Researcher: Which surface of the target does this minibinder cover?

Modeller: It covers a helical face of TDP-fucosamine acetyltransferase from Roseobacteraceae, along with the neighbouring strands and loops. All structures and binding effects here are computed predictions, with no experimental measurements behind them.

Researcher: The target sequence is: MKVSTPAEGPGRPLLTFFGVAAKVCFMACPQDNRHSSIAIRSYQGADRIWVEDANVRFYRAFHDFDSTFADAVSAALDLLEGQMSDARSLYLIAESGRQPVGCIFLSAETSTVSRIRLFYLEEAYRGRGTGKRLLSAVVTAAREKGFETVRVSTFDRHPEACRLYESFGFEAVSTARSKAFGKDMRQVDYELLLVGGAL

The starting binder, 77 residues long, is: QKFKDWEMHEIYGNDGRLIGALFVDFENGEYDPVMFNKEDEEEFKEIKRRLEKIMSSENWEEELREFIEELRKRRRR

Computed backbone of the complex, before any changes:
């Protein structure tokens, strides 16, 4: 039996461990977007407001997280933006037209370990492969950037996110109860080994 | 419009390094080139220019497959 508790500290925010396939009914736009193509581009500083709003709206709507969540998202983005000039960082925005609809942030955790953070996709754009494209891009880039491991954490209440990670070969390496933003949640920690990155 | 899997193809630069990914939906004629590193921006702009030209062609699917193969062959050997 394997048990890991590296992130079990009291009150530690889970902001950097968001899933993409949550069943969140969150309206990003009243217009019908079924015909808009999705493009993936680099994150820019102007995207920060959307990223903050989208993550806060999603987690309040889905998990009823308390008001400290917005501060935690802002703090996570301060840290990520401090790292964005690092050649090993890759921060991506998915957009429909010129409207952001998804994001994923890859950053170094150690010299050989990377971590996916703030992975989010608007519900109206699920089922189109956009989440898979975002994840494929950062996993491929992580291998090119010399990482040996990609880590990501999510909640077990996000079964679509869990299935997506597992379909890419991520393996759950620990689960733990976590108290996050007024809610008692079960966190799942995933790792993907980039061993054998033969092309 | 139907949802289907996109193909991901690696983009190698002129020096043989992996510089991005090209996502393609051949059924709907859609594509999305994603750059991995800002230092490759100028080369990536040229790749985007060629993609735009290819996708405006009546023979775009054949031309795109040929370009994908060209990019793949740049991989260092």
């Amino acid at each position: 039996m394997k048990v890991s508790t590296p992130a079990e500290g009291p009150g530690r925010p889970l902001l950097t461990f968001f899933g993409v396939a949550a069943k969140v009914c969150f309206m990003a736009c009243p217009q019908d977007n079924r015909h808009s193509s999705i493009a993936i581009r680099s994150y820019q500083g102007a995207d920060r407001i959307w990223v903050e709003d989208a993550n806060v709206r999603f987690y309040r709507a889905f998990h009823d997280f308390d008001s400290t969540f917005a501060d935690a998202v802002s703090a996570a983005l301060d840290l990520l933006e401090g790292q964005m000039s690092d050649a090993r960082s890759l921060y991506l925005i998915a957009e429909s037209g010129r409207q952001p609809v998804g994001c994923i942030f890859l950053s170094a955790e150690t010299s050989t370990v990377s971590r996916i953070r703030l992975f989010y996709l608007e519900e109206a754009y699920r089922g189109r492969g956009t989440g898979k494209r975002l994840l494929s891009a950062v996993v491929t880039a992580a291998r090119e950037k010399g990482f040996e491991t990609v880590r990501v954490s999510t909640f077990d209440r996000h079964p679509e996110a869990c299935r997506l990670y597992e379909s890419f070969g991520f393996e759950a390496v620990s689960t733990a109860r976590s108290k996050a933003f007024g809610k008692d949640m079960r966190q799942v920690d995933y790792e993907l080994l980039l061993v054998g990155g033969a092309l | 419009q139907k949802f289907k899997d996109w193909e991901m193809h690696e983009i190698y630069g002129n020096d043989g390094r992996l510089i991005g990914a090209l996502f393609v939906d051949f059924e709907n004629g859609e594509y999305d080139p994603v750059m991995f590193n800002k230092e490759d921006e100028e080369e990536f702009k040229e790749i985007k220019r060629r993609l735009e030209k290819i996708m405006s062609s009546e023979n775009w699917e054949e031309e795109l497959r040929e370009f994908i193969e060209e990019l793949r062959k740049r991989r260092r050997r």

Each mutant is built on the best design so far, the reference, and compared with it. Is the Glu10 to Leu mutant a poorer binder than the start?

Modeller: Yes, it is predicted to be far poorer. Glu10, on the binder's first strand, only grazes target Thr140, yet with leucine the binder has no reliable placement. So light a contact does not explain the loss.

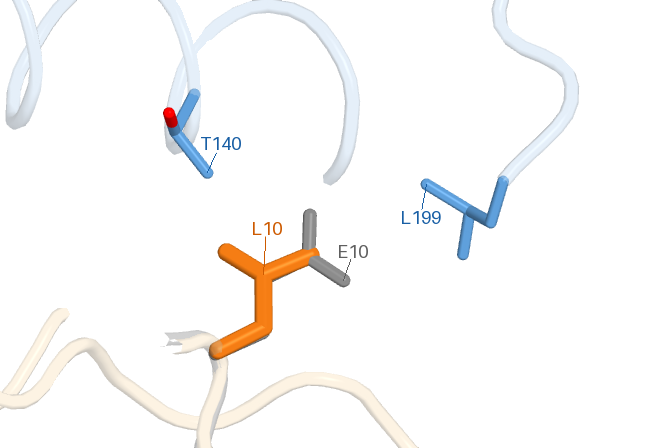
Glu10 to Leu is overlaid on the reference pose near target Thr140 and Leu199, with the old side chain gray, the new one orange and target residues blue. Each close-up shows one of several predicted models, with close polar atoms joined by dashes; the text counts only contacts that most of the models share.

Researcher: What would you anticipate from Asp32 to Tyr?

Modeller: A steep decline in predicted binding. Asp32, on the binder's third strand, rests against target Ala39 and Ile40, hydrogen bonds to the Ile40 backbone and forms a salt bridge with Arg133. Tyrosine gives no convincing complex, plausibly because a large neutral ring cannot replace that compact carboxylate.

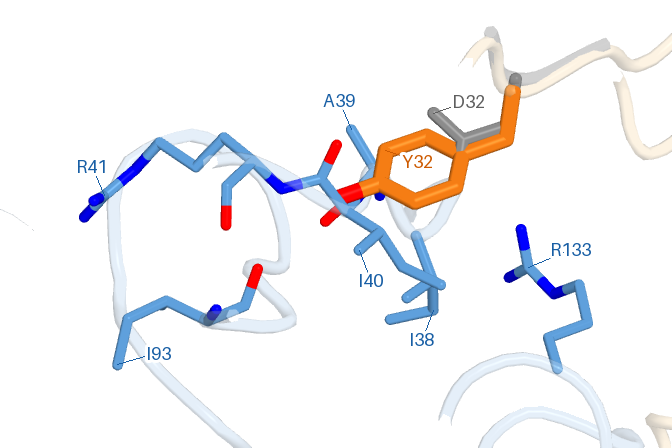
Asp32 to Tyr is overlaid on the reference pose near target Ala39, Ile40 and Arg133.

Researcher: What happens to binding with Lys4 to Asp?

Modeller: It is predicted to go up, and this mutant becomes the reference. Both side chains at this binder loop position only brush target Arg128. An acid probably suits that positively charged neighbourhood better than lysine does.

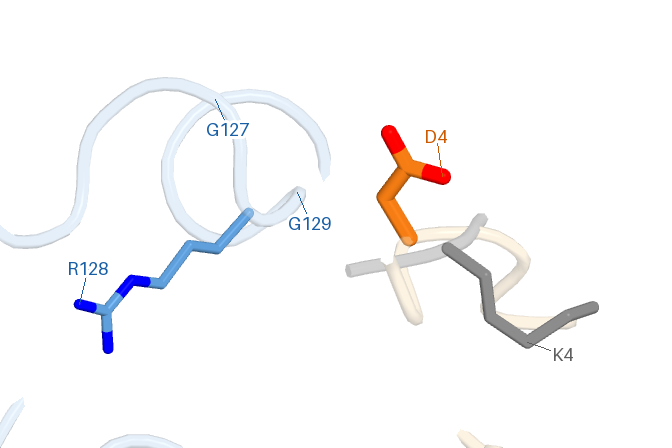
Lys4 to Asp is shown beside target Gly127, Arg128 and Gly129.

Researcher: Up, down or flat: how does Trp6 to Asp affect binding?

Modeller: Down, by prediction, so Trp6 stays. This binder loop residue lies against target Arg133. Aspartate makes a salt bridge with the same arginine, but the binder shifts position. The broad ring may seat the loop in a way that charge pairing cannot.

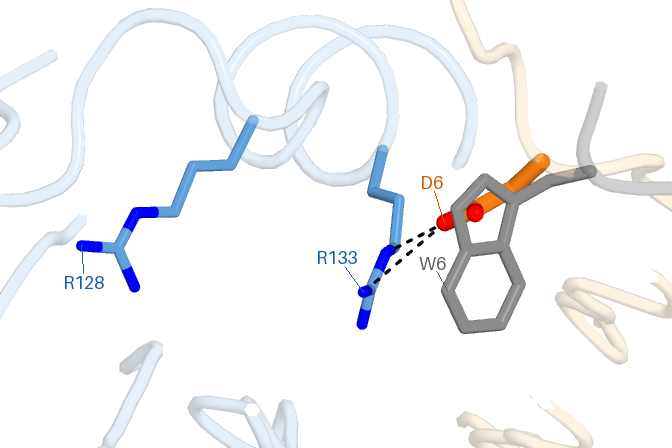
Trp6 to Asp is shown with target Arg128 and Arg133.

Researcher: Which way does affinity move with Phe3 to Gln?

Modeller: Upward in the model, so Gln3 joins Asp4 in the reference. Phe3, in a binder loop, skims target His35 and Arg128, while glutamine skims Gly127. Elsewhere, binder Trp6 gains contact with target Ser36, and binder Tyr31 settles against target Arg34 with a hydrogen bond between their backbones. Binder Asp32 loses its packing against target Ile40. The benefit may come from these adjustments more than from glutamine's own contact.

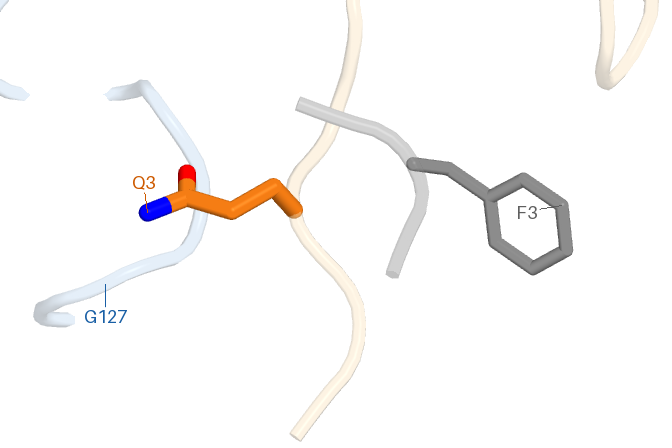
Phe3 to Gln is shown near target Gly127, with the earlier binder overlaid on the new pose.

Researcher: How would you describe the impact of Asp32 to Ala?

Modeller: Strongly negative for predicted binding, with no dependable pose. In this reference, binder Asp32 hydrogen bonds to target His35 as well as the Ile40 backbone, and still pairs with Arg133. Alanine's methyl group can supply none of these polar interactions, which probably explains the loss.

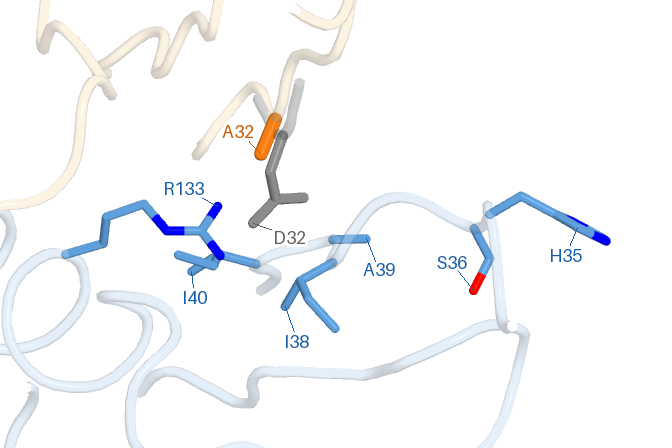
Asp32 to Ala is shown with target His35, Ala39, Ile40 and Arg133.

Researcher: Is the Phe36 to Asp mutant a poorer binder than the reference?

Modeller: Yes, far poorer as modelled. Phe36 reaches from a binder loop into a patch formed by target Leu90, Ala137, Thr140 and Ala141. With aspartate, no clear binding arrangement emerges. This largely nonpolar patch presumably offers a charge little in return for shedding water.

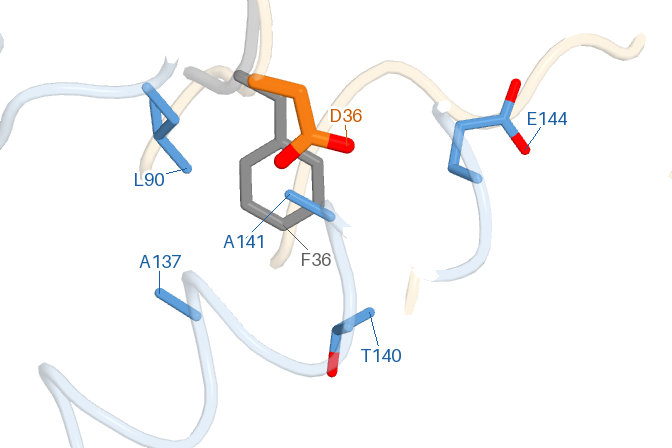
Phe36 to Asp is overlaid on the reference pose among target Leu90, Ala137, Thr140 and Ala141.

Researcher: What would you expect from Trp60 to Met?

Modeller: A decline in computed binding. Trp60, on the binder's second helix, leans on target Arg34, whereas methionine makes no lasting target contact. Binder Tyr31 loses its backbone hydrogen bond to that arginine, and binder Trp6 and Glu30 leave target Ser36. The large ring seems to support this edge of the interface, and a new hydrogen bond from the binder's Phe36 backbone to target Lys145 does not compensate.

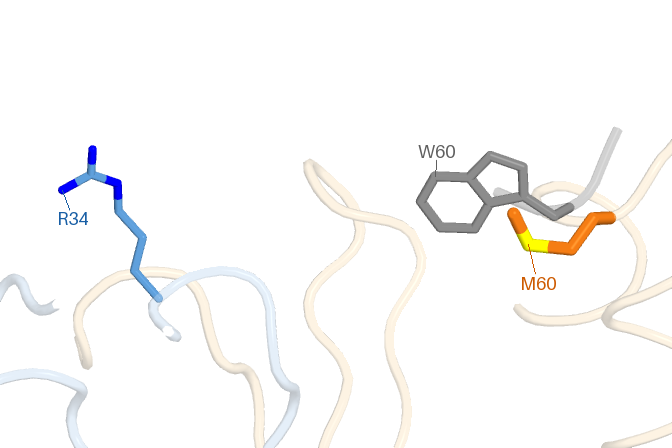
Trp60 to Met is shown beside target Arg34.

Researcher: What happens with Asp32 to Pro?

Modeller: Predicted binding falls sharply, and the binder's placement becomes uncertain. Proline lacks the carboxylate that engages target His35, Ile40 and Arg133, and its ring may also distort the binder's strand.

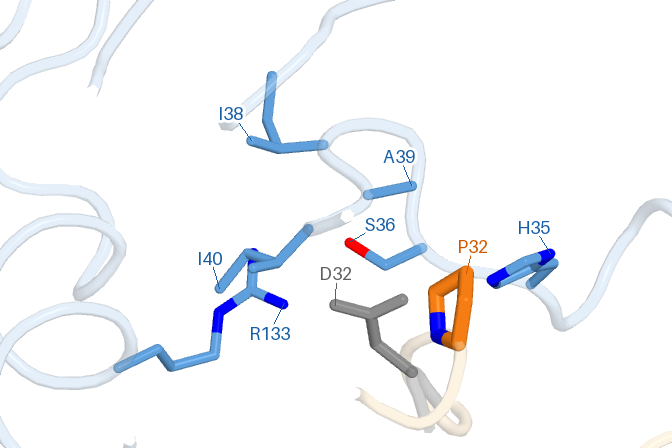
Asp32 to Pro is overlaid on the reference pose near target His35, Ile40 and Arg133.

Researcher: Up, down or flat for Ala21 to Val?

Modeller: Up, the prediction says, and Val21 is carried into the reference. Alanine, on the binder's second strand, has no consistent target contact, while valine reaches target Thr140. Its branched side chain probably fills spare room there. The gain comes even though binder Met8 loses contact with that threonine, and binder Trp6 and Glu30 with target Ser36.

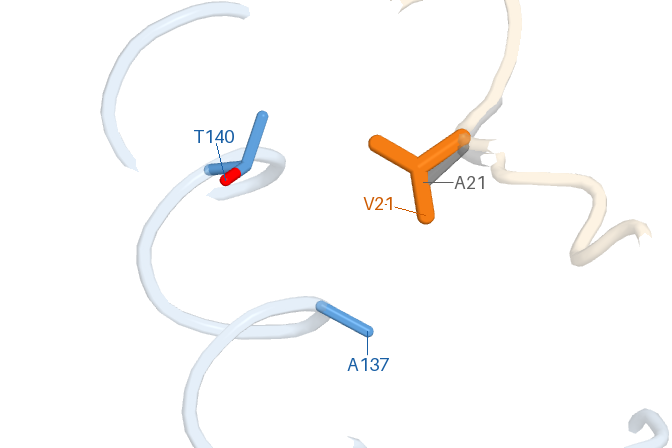
Ala21 to Val is shown with target Ala137 and Thr140.

Researcher: Which direction does affinity take with Gln3 to His?

Modeller: It is expected to stay about level, so the reference keeps Gln3. Glutamine now lightly touches target Arg128 and Gly129, and histidine holds no steady contact, though the binder's Phe36 backbone gains a hydrogen bond to target Lys145. Glutamine's glancing contacts appear to matter little.

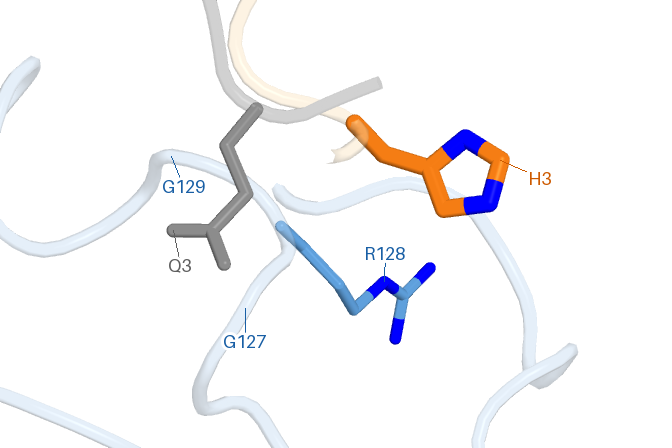
Gln3 to His is shown near target Gly127, Arg128 and Gly129.

Researcher: What is the impact of Val34 to Phe?

Modeller: Very negative, according to the model. Val34, on the binder's third strand, fits against target Ile40 and Leu92. Phenylalanine keeps both and adds target Arg41 and Leu90, but binder Phe23 trades target Ser136 and Ala137 for Ile40. The extra bulk may disturb how Phe23 meets the target helix.

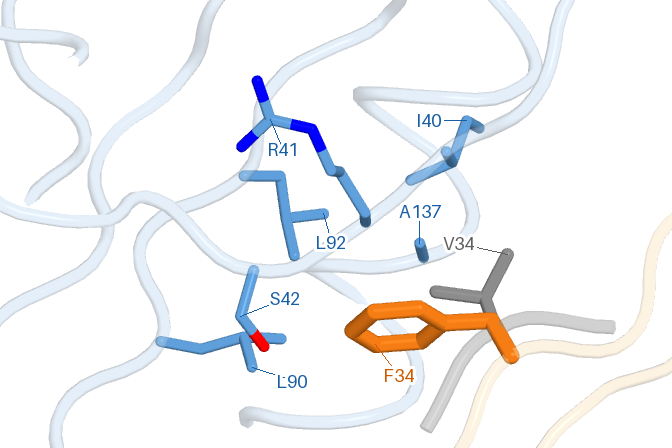
Val34 to Phe is shown among target Ile40, Arg41, Leu90 and Leu92.

Researcher: Does the Asp32 to Gly mutant bind more poorly than the reference?

Modeller: Yes, predicted binding is poorer. Glycine gives up the packing against target Ala39 and Ile40, the hydrogen bond to the Ile40 backbone and the Arg133 salt bridge. Meanwhile, binder Glu30 meets target Ser37, and the binder's Phe36 backbone bonds to target Lys145. These gains might soften the loss, but the contacts do not settle why it is milder than with tyrosine, alanine or proline.

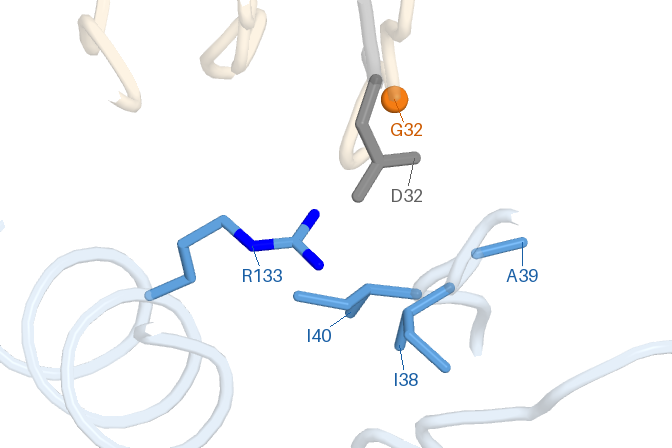
Asp32 to Gly is shown with target Ala39, Ile40 and Arg133.

Researcher: What outcome would you anticipate for Phe23 to Trp?

Modeller: A large decline in modelled binding. Phe23, on the binder's second strand, lies along the target helix at Arg133, Ser136 and Ala137. Tryptophan yields no trustworthy pose, which suggests that its larger ring does not fit.

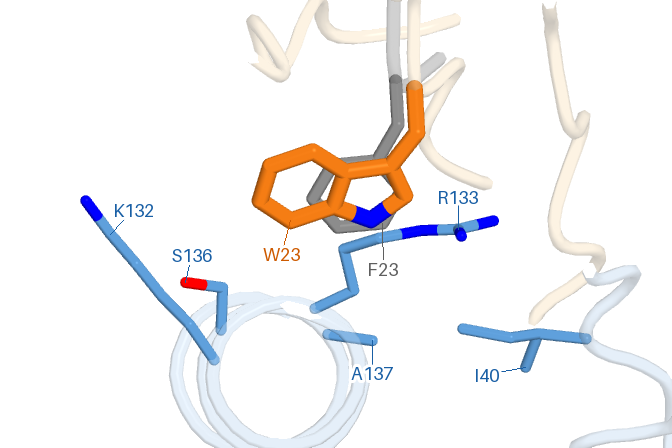
Phe23 to Trp is shown with target Ile40, Arg133, Ser136 and Ala137.

Researcher: And what happens with Phe23 to Gln?

Modeller: Binding is expected to drop a long way. Glutamine touches target Arg133 and hydrogen bonds to its side chain and backbone, but loses Ser136 and Ala137, and the binder shifts. Polar bonds apparently cannot replace a well-fitted phenyl ring here.

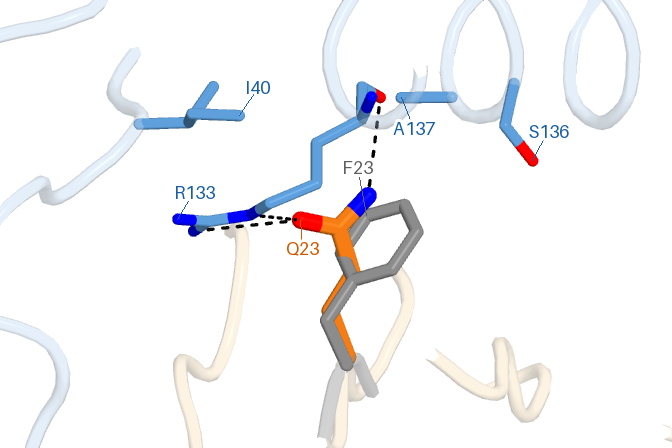
Phe23 to Gln is shown beside target Arg133, Ser136 and Ala137.

Researcher: Is binding up, down or flat with Phe36 to Asn?

Modeller: Down, as computed. Binder Phe36 now sits against target Leu90, Thr140 and Ala141, whereas asparagine only skirts Leu90, Ala141 and their neighbours. Binder Trp6 regains target Ser36 and binder Tyr31 regains target Arg34, evidently without making up for the ring. Being neutral may be why asparagine costs less than aspartate.

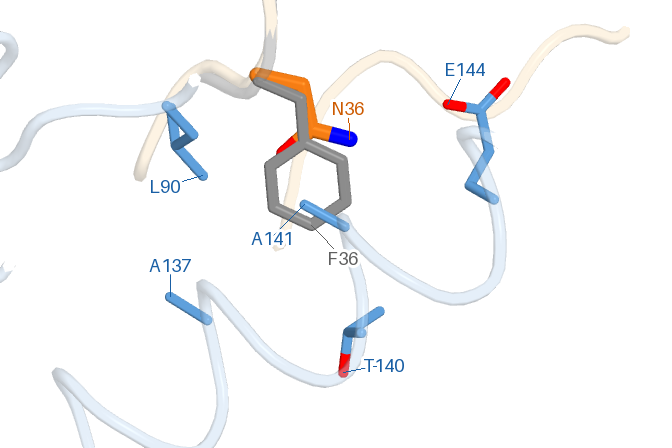
Phe36 to Asn is shown among target Leu90, Thr140, Ala141 and Glu144.

Researcher: Where does affinity move with Phe36 to Tyr?

Modeller: Downward in the prediction. Tyrosine keeps target Leu90 and Ala141 but exchanges Thr140 for Ala137, hydrogen bonding to that alanine's backbone. The binder backbone at Met35 and Tyr36 bonds to target Ser42, and binder Met8 and Glu10 reach target Thr140. However, binder Val21, Phe23 and Val34 lose target Thr140, Ser136 and Leu92, respectively. Accommodating the hydroxyl seems to loosen the surrounding packing.

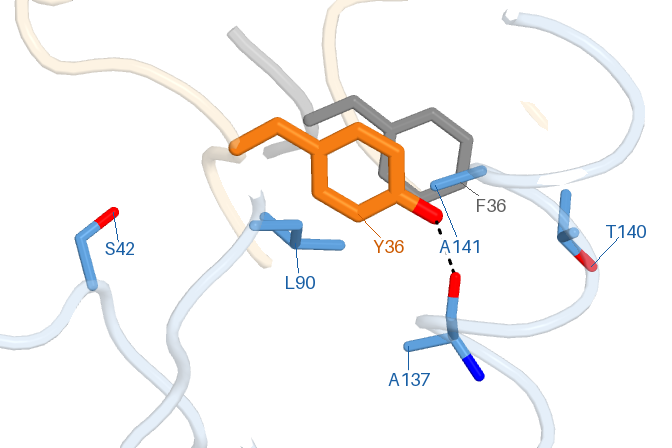
Phe36 to Tyr is shown with target Ser42, Leu90, Ala137 and Ala141.

Researcher: Which design is best overall?

Modeller: The one carrying the substitutions Phe3 to Gln, Lys4 to Asp and Ala21 to Val. It is predicted to bind far better than the start, with a confidently modelled interface. Its sequence is: QKQDDWEMHEIYGNDGRLIGVLFVDFENGEYDPVMFNKEDEEEFKEIKRRLEKIMSSENWEEELREFIEELRKRRRR

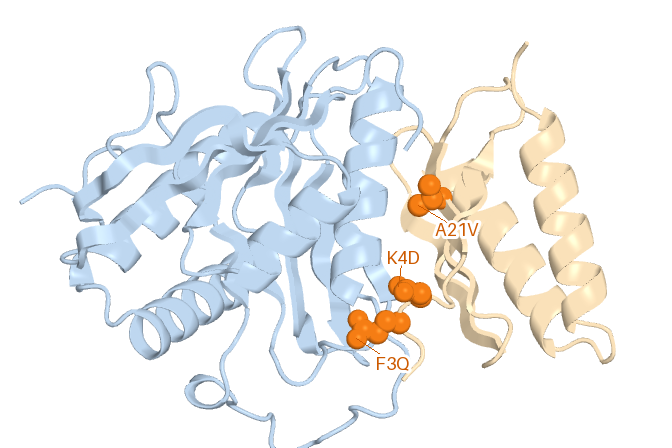
The whole final complex shows the target in pale blue and the binder in pale orange, with binder Gln3, Asp4 and Val21 as orange spheres.

Researcher: What does this target want from a binder?

Modeller: The predictions favor a closely fitted nonpolar centre: binder Phe23 against target Arg133, Ser136 and Ala137, Phe36 against target Leu90, Thr140 and Ala141, and compact valines at 21 and 34 against target Thr140 and Ile40 with Leu92, respectively. They also favor acids facing basic residues, above all binder Asp32, which engages target Arg133 and the Ile40 backbone. In the final model, binder Asp4 forms a salt bridge with target Lys132.

At the binder's edges, they favor tryptophans at 6 and 60, and glutamine or histidine at 3. Binder Met8, Leu18 and Asn37 meet target Ser136, Glu144 and Lys145, though no mutant tests them. The predictions argue against leucine at binder position 10, replacing Asp32, extra bulk at 23 or 34, and polar groups at 23 or 36, even where these bring new contacts.